The target is an excisionase family DNA binding protein from Actinomycetes.

Target sequence: MTAHRTTEQRHSPGDLLLTVAQAGEYLGTSERFIRRLITERRIGYVKVGKYVRLERTTLDAFVK

Starting binder: MPVSKADRDFVEDVIGNGRKLLKEVKADPSPAVKDIAKDRISRRIALLKIEAKRLRRNKNFVRLAKKAIKIAEKLKKKVEAQ

Co-folded model of the target and the binder:
Amino acid sequence: MTAHRTTEQRHSPGDLLLTVAQAGEYLGTSERFIRRLITERRIGYVKVGKYVRLERTTLDAFVK
Amino acid sequence: MPVSKADRDFVEDVIGNGRKLLKEVKADPSPAVKDIAKDRISRRIALLKIEAKRLRRNKNFVRLAKKAIKIAEKLKKKVEAQ
């Protein structure tokens, strides 16, 4: 697993790792906005294989 | 400084989703549905504030974001009143 920020979290389907679409819904914004944040290096993410995932705690910290 | 399409779309999307949430609450005003809608609207307000701070030199965007925050606050009050 490769992360662009160091995280100690493991993926968890229940509440810890969200798809980009799920992160958009969680923050009340579009998937496009989340992808924009990733591209602009404004939010940390992890890769599970080839797939991008965002931790709920990272999303919570972004809005603080 | 003009507001980019991406930034304008972000603001419009946040407001539009807030109006959709109010509509959903009107159809089912249970406490659980209202609590979720209020939380989702509050998260949109937080995002608008974050973007207004980041783009603080763009006065057109700051004005747009402040207007959208006021609209979102009103939507949250309407949700609570259901």
């Amino acid at each position: 697993m490769t992360a662009h920020r160091t995280t100690e979290q493991r993926h968890s389907p229940g509440d810890l790792l969200l798809t980009v679409a799920q992160a958009g819904e969680y923050l009340g914004t579009s998937e496009r906005f989340i992808r924009r944040l990733i591209t602009e290096r404004r939010i940390g993410y992890v890769k599970v294989g080839k797939y991008v995932r965002l931790e709920r705690t990272t999303l919570d910290a972004f809005v603080k | 400084m003009p507001v980019s399409k991406a930034d304008r779309d972000f603001v419009e999307d946040v407001i539009g989703n807030g109006r959709k949430l109010l509509k959903e609450v009107k159809a089912d005003p249970s406490p659980a549905v209202k609590d979720i809608a209020k939380d989702r609207i509050s998260r949109r307000i937080a995002l608008l504030k974050i973007e207004a701070k980041r783009l603080r030199r763009n006065k057109n965007f700051v004005r747009l974001a402040k207007k959208a925050i006021k609209i979102a606050e009103k939507l949250k009050k309407k949700v609570e009143a259901q």

All structures and binding effects here are computed predictions, and none is an experimental measurement.

## Trial 1

Does binding rise after changing the starting binder, our first reference, from L to D at position 47 and E to D at position 51?

Prediction: No, it falls sharply. In the binder's second helix, L47 rests against target T29 and F62, while E51 touches target F33 and forms a salt bridge with R42. With both changed, the binder has no reliable placement, and neither change can be blamed alone.

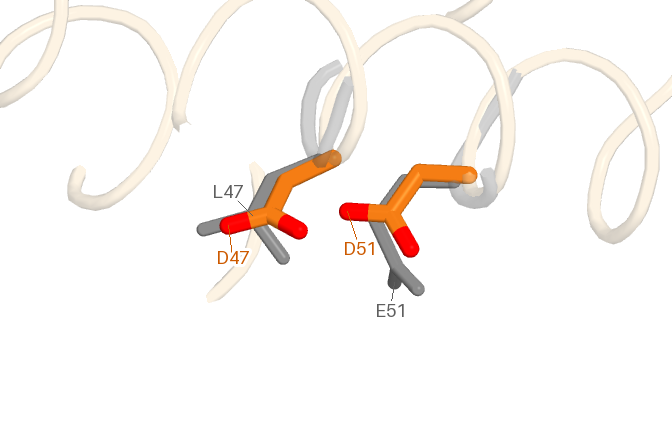
L to D at position 47 and E to D at position 51, old binder overlaid on the new pose, with old side chains gray, new ones orange and no target residue (otherwise blue) near enough to draw. Throughout, dashed lines are the polar contacts of just the one model drawn; the text follows the consensus of the predictions, so the two can differ.

## Trial 2

Is E to D at position 51, by itself, bad news for binding?

Prediction: Yes, binding suffers badly, and the bound arrangement becomes uncertain. Aspartate keeps the negative charge but is one carbon shorter, so reaching target R42 and F33 probably takes glutamate's length.

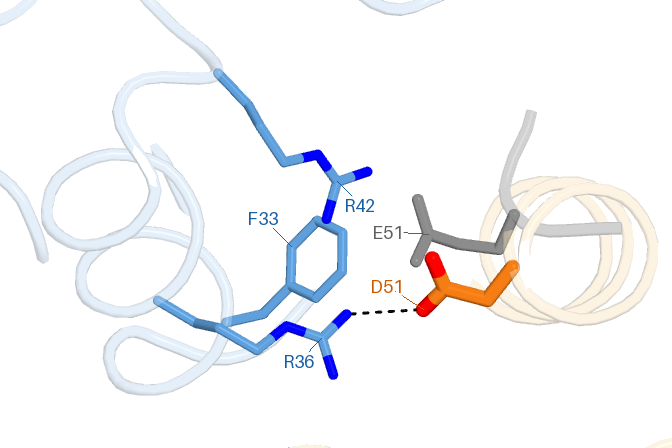
E to D at position 51, with target F33, R36 and R42.

## Trial 3

Should E in place of I, that is I to E at position 50, be avoided?

Prediction: Yes, binding drops steeply. I50, on the second helix, lies against target F62 and V63, whereas the variant finds no dependable fit. Burying a charge on this nonpolar patch is likely costly.

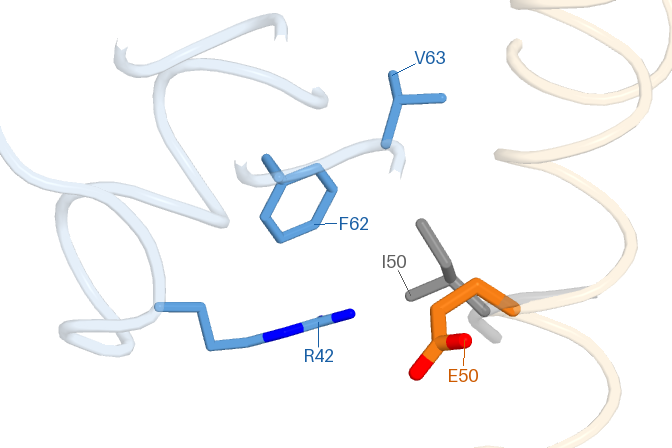
I to E at position 50, with target R42, F62 and V63.

## Trial 4

Does binding improve with L to F at position 47?

Prediction: No, it falls a long way, and no convincing complex emerges. Phenylalanine is still hydrophobic, but its larger, rigid ring may not fit where leucine sits against target T29 and F62.

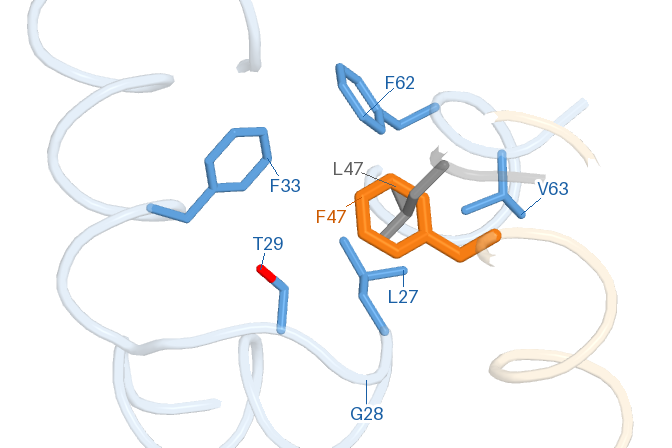
L to F at position 47, with target L27, G28, T29, F33, F62 and V63.

## Trial 5

Does I to R at position 50 spell trouble for binding?

Prediction: Yes, binding suffers, and the binder's placement is unclear. Both charges have now fared worse than isoleucine beside target F62 and V63, suggesting that the patch prefers a nonpolar partner. Arginine's longer carbon chain may explain why it costs less than glutamate.

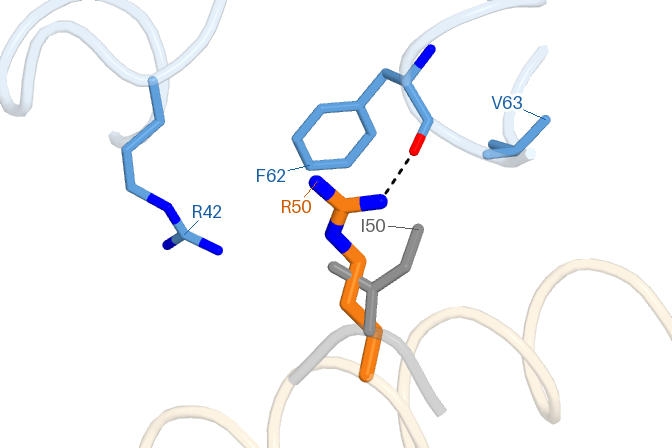
I to R at position 50, with target R42, F62 and V63.

## Trial 6

Should we avoid pairing A to V at position 6 with E to R at position 51?

Prediction: Yes, binding drops heavily, with no trustworthy bound structure. A6, on the first helix, only grazes target R36, while E51 pairs with target R42. Reversing that charge plausibly turns attraction into repulsion, though the valine's share is unknown.

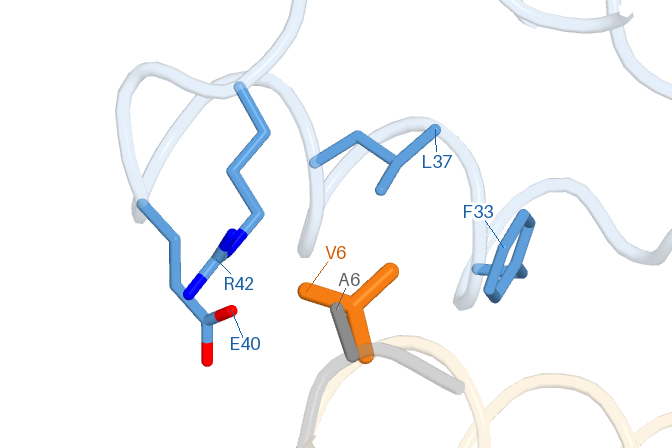
A to V at position 6, old binder overlaid on the new pose, with target F33, L37, E40 and R42.

## Trial 7

Does binding rise after E to Y at position 51?

Prediction: No, it falls sharply, and the binder cannot be placed with confidence. Tyrosine could in principle lie against target F33, but it is bulkier and lacks the charge for a salt bridge to target R42, which may account for the loss.

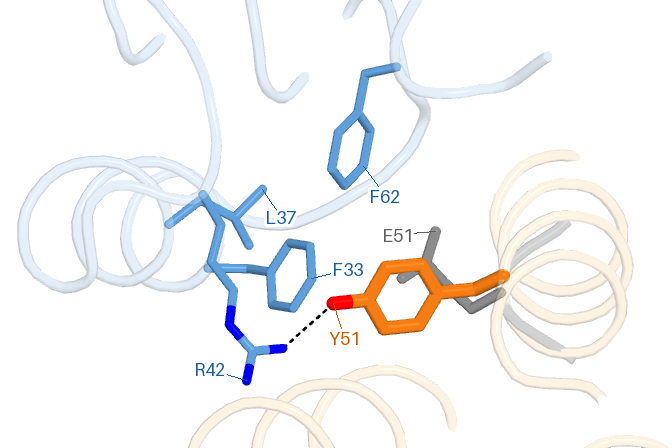
E to Y at position 51, old binder overlaid on the new pose, with target F33, L37, R42 and F62.

## Trial 8

Are F to I at position 10 and R to Y at position 43 bad news together?

Prediction: Yes, binding suffers greatly. In the reference, F10 on the first helix meets target F33. R43 on the second lies against target Y26, hydrogen bonds to it, and forms a salt bridge with target D60. The new complex is too uncertain to show which change matters more.

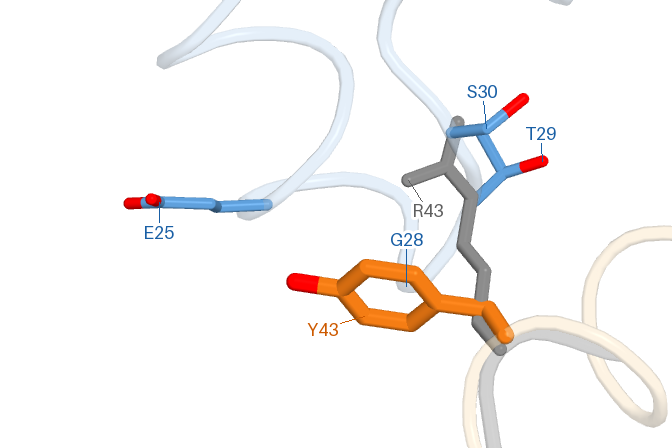
R to Y at position 43, old binder overlaid on the new pose, with target E25, G28, T29 and S30.

## Trial 9

Should I to V at position 50 with R to Y at position 54 be avoided?

Prediction: No, the pair boosts binding greatly and becomes the reference. V50 keeps the nonpolar contact with target F62 and V63. Further along the second helix, Y54 leans on target R42 as R54 did, but without holding a positive charge near target R36 and R42. Binder N17 also gains a hydrogen bond to the backbone of target G28. Relief of repulsion is a plausible cause, although neither change is tested alone.

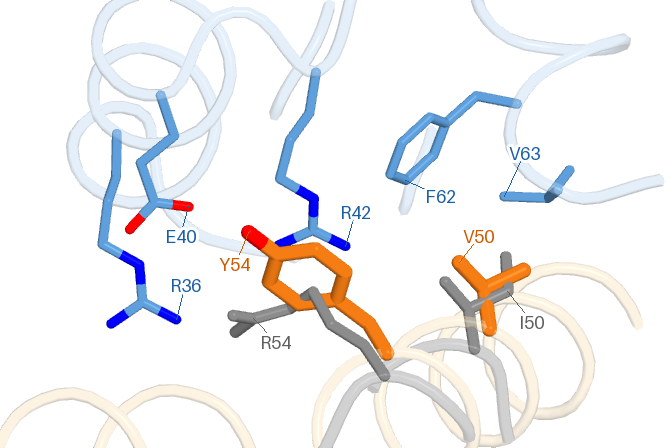
I to V at position 50 and R to Y at position 54, with target R36, E40, R42, F62 and V63.

## Trial 10

Does binding strengthen with D to M at position 13 and E to D at position 51?

Prediction: No, it weakens severely, leaving no reliable arrangement. D13, on the first helix, only brushes target G28 and S30, but the reference's E51 now bridges to both target R36 and R42. Trial 2 makes the shortened acid the likelier cause, without clearing methionine.

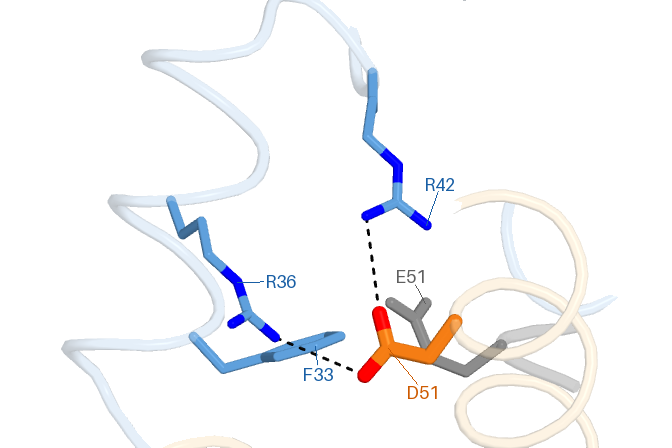
E to D at position 51, with target F33, R36 and R42.

## Trial 11

Is I to T at position 36 bad news for binding?

Prediction: No, good news: binding rises, and T36 joins V50 and Y54 in the reference. Neither residue at this second-helix position holds a lasting contact with the target. Elsewhere, binder N17 now nestles against target G28, and binder R40 gains a salt bridge to target E25. A small shift of the helices could be responsible, but the link is unclear.

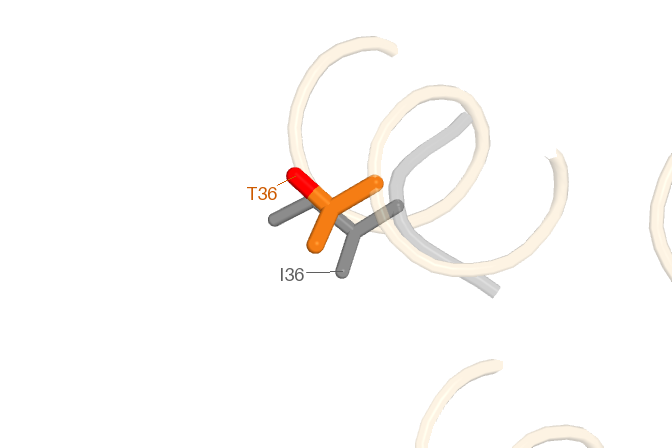
I to T at position 36, with no target residue near enough to draw.

## Trial 12

Should we steer clear of A to G at position 52?

Prediction: Yes, binding drops. Neither residue steadily touches the target, so contacts do not explain it. Glycine's flexibility may loosen the second helix right beside binder E51.

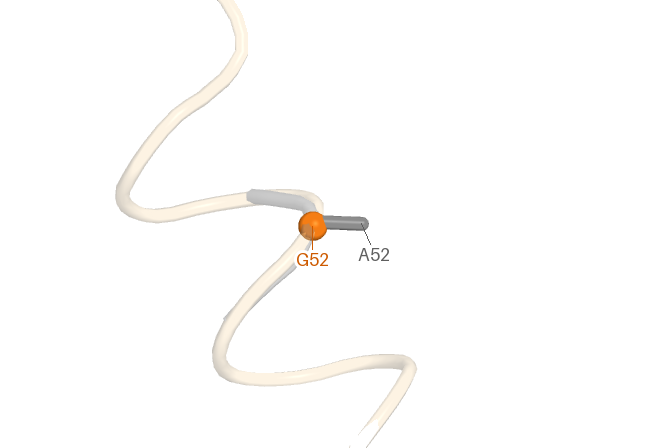
A to G at position 52, with no target residue near enough to draw.

## Trial 13

Does binding rise after D to E at position 7?

Prediction: No, it falls steeply. D7, on the first helix, forms a salt bridge with target R36, while E7 keeps no stable contact. Binder N17 also loses its packing against target G28, and binder R40 its bridge to target E25. The charge is unchanged, so the extra carbon probably misplaces it.

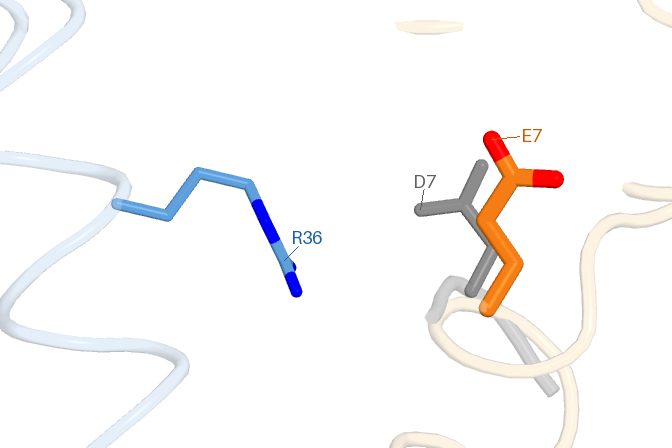
D to E at position 7, with target R36.

## Trial 14

Do R to N at position 43 and Y to R at position 54 hurt binding?

Prediction: Yes, binding suffers badly. N43 keeps the hydrogen bond to the backbone of target Y26, but its packing moves from Y26 to target L27. R54 brings positive charge back near target R36 and R42. Binder F10 loses target T29, while binder D13 gains packing and a hydrogen bond with target S30. Renewed repulsion would fit trial 9, but either change may contribute.

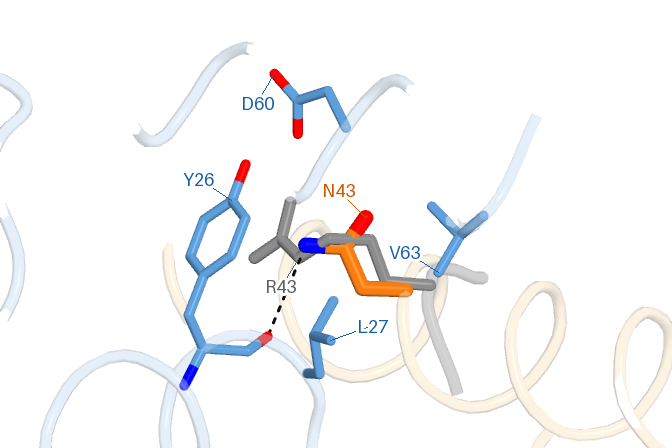
R to N at position 43, with target Y26, L27, D60 and V63.

## Trial 15

Should E to P at position 51 with Y to E at position 54 be avoided?

Prediction: Yes, binding drops sharply, and the complex is poorly defined. The changes remove the acid that pairs with target R36 and R42, and the ring resting on R42. Proline may also distort the helix, and an acid at position 54 does not rescue the design.

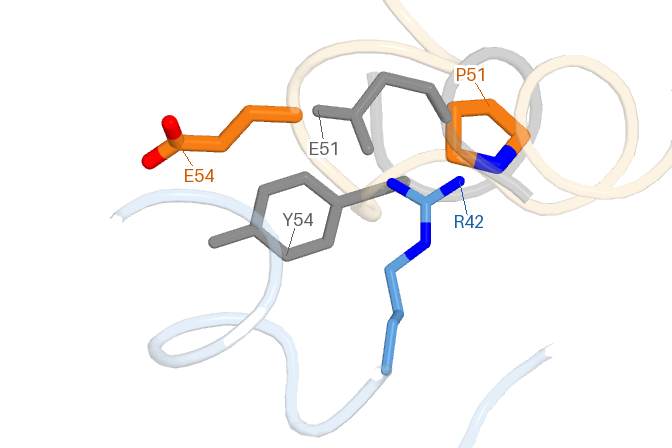
E to P at position 51 and Y to E at position 54, old binder overlaid on the new pose, with target R42.

## Trial 16

Does binding improve after R to E at position 43?

Prediction: No, it falls. R43 lies along target Y26 and hydrogen bonds to its backbone, while E43 has no lasting contact, perhaps because its charged side chain cannot donate that bond. Other links go too: binder N17's hydrogen bond to target G28, binder R40's bridge to target E25, and binder L47's contact with target L27.

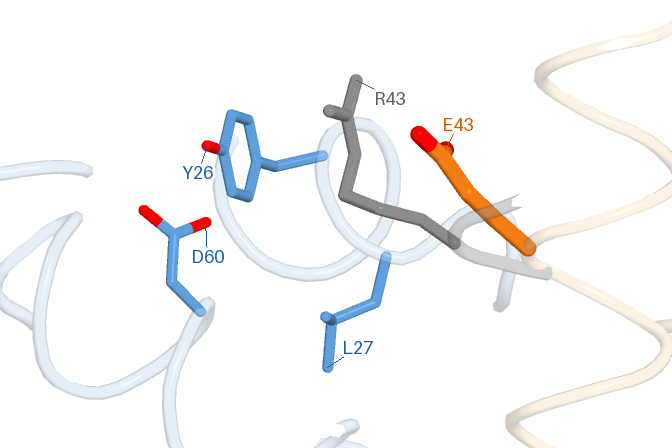
R to E at position 43, with target Y26, L27 and D60.

## Trial 17

Is R to P at position 43 bad news for binding?

Prediction: Yes, binding suffers severely. P43 gives up the hold on target Y26 and merely skims target L27 and V63. Proline also lacks the backbone NH that helps hold a helix together, which may be why it costs more than glutamate.

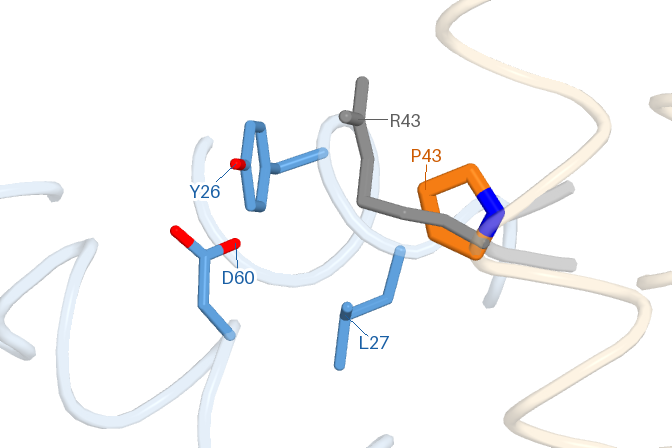
R to P at position 43, with target Y26, L27 and D60.

## Trial 18

Should we avoid M to E at position 1 with D to S at position 39?

Prediction: Not necessarily; binding stays about the same, and the reference is kept. Position 1 is in a loop and position 39 in the second helix. Neither engages the target steadily before or after, which fits a neutral result.

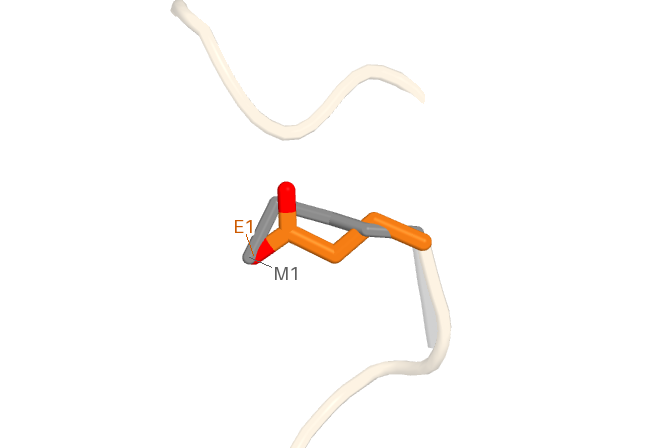
M to E at position 1, with no target residue near enough to draw.

## Trial 19

Does binding rise after A to I at position 46 and E to Q at position 51?

Prediction: No, it falls a long way. I46, on the second helix, touches target V63 as alanine did. Q51 stays against target F33 but trades the salt bridges to target R36 and R42 for a hydrogen bond to R42. Binder F10 loses target T29 and binder N17 loses target G28, although binder R43 gains target L27 and binder R44 hydrogen bonds to the G28 backbone. The missing charge is a likely cause, but extra bulk at position 46 could also matter.

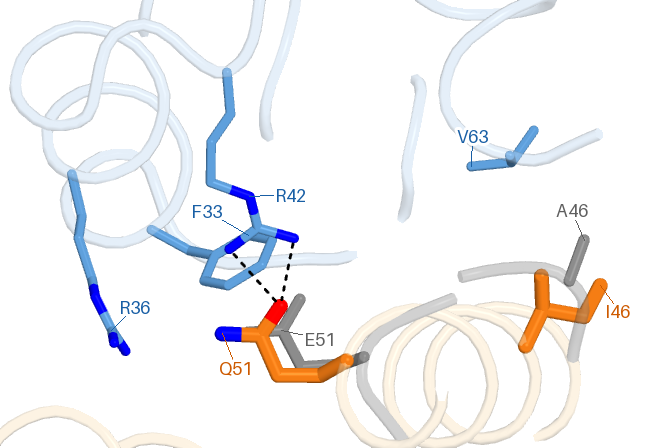
E to Q at position 51 and A to I at position 46, with target F33, R36, R42 and V63.

## What the target wants

The best design comes from trial 11 and is predicted to bind far better than the start. It carries I to T at position 36, I to V at position 50 and R to Y at position 54.

Final binder: MPVSKADRDFVEDVIGNGRKLLKEVKADPSPAVKDTAKDRISRRIALLKVEAKYLRRNKNFVRLAKKAIKIAEKLKKKVEAQ

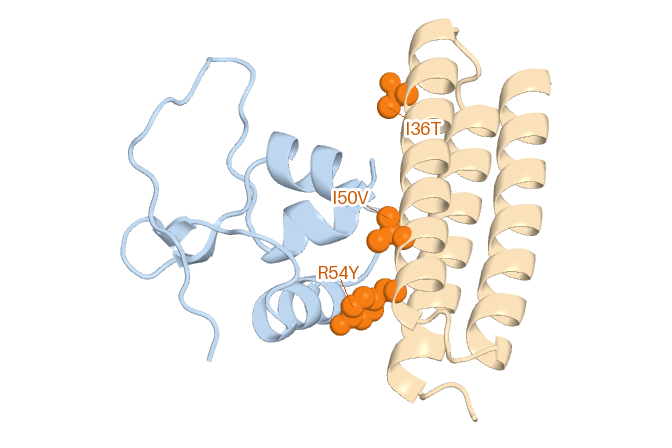
The final complex, with the target pale blue, the binder pale orange and side chains that differ from the start as orange spheres.

The predictions favor modestly sized nonpolar side chains at the center. Binder A46, L47 and V50 together cover target L27, T29, F62 and V63, while binder F10 meets target T29 and F33. Facing target R36 and R42, they favor acids of particular lengths, D at position 7 and E at position 51. They also appear to favor uncharged Y over R at position 54, though that position only ever changes alongside another.

Along target E25 to G28, the modelled interface uses binder R40 for a salt bridge and binder R43 and N17 for hydrogen bonds to the backbone. Binder T36 seems to help indirectly.

The predictions argue against a charge at position 50, phenylalanine at 47, a longer acid at 7, and a shorter, neutral or positive replacement at 51. They also favor keeping R43 and leaving proline and glycine out of the binding stretch of the second helix.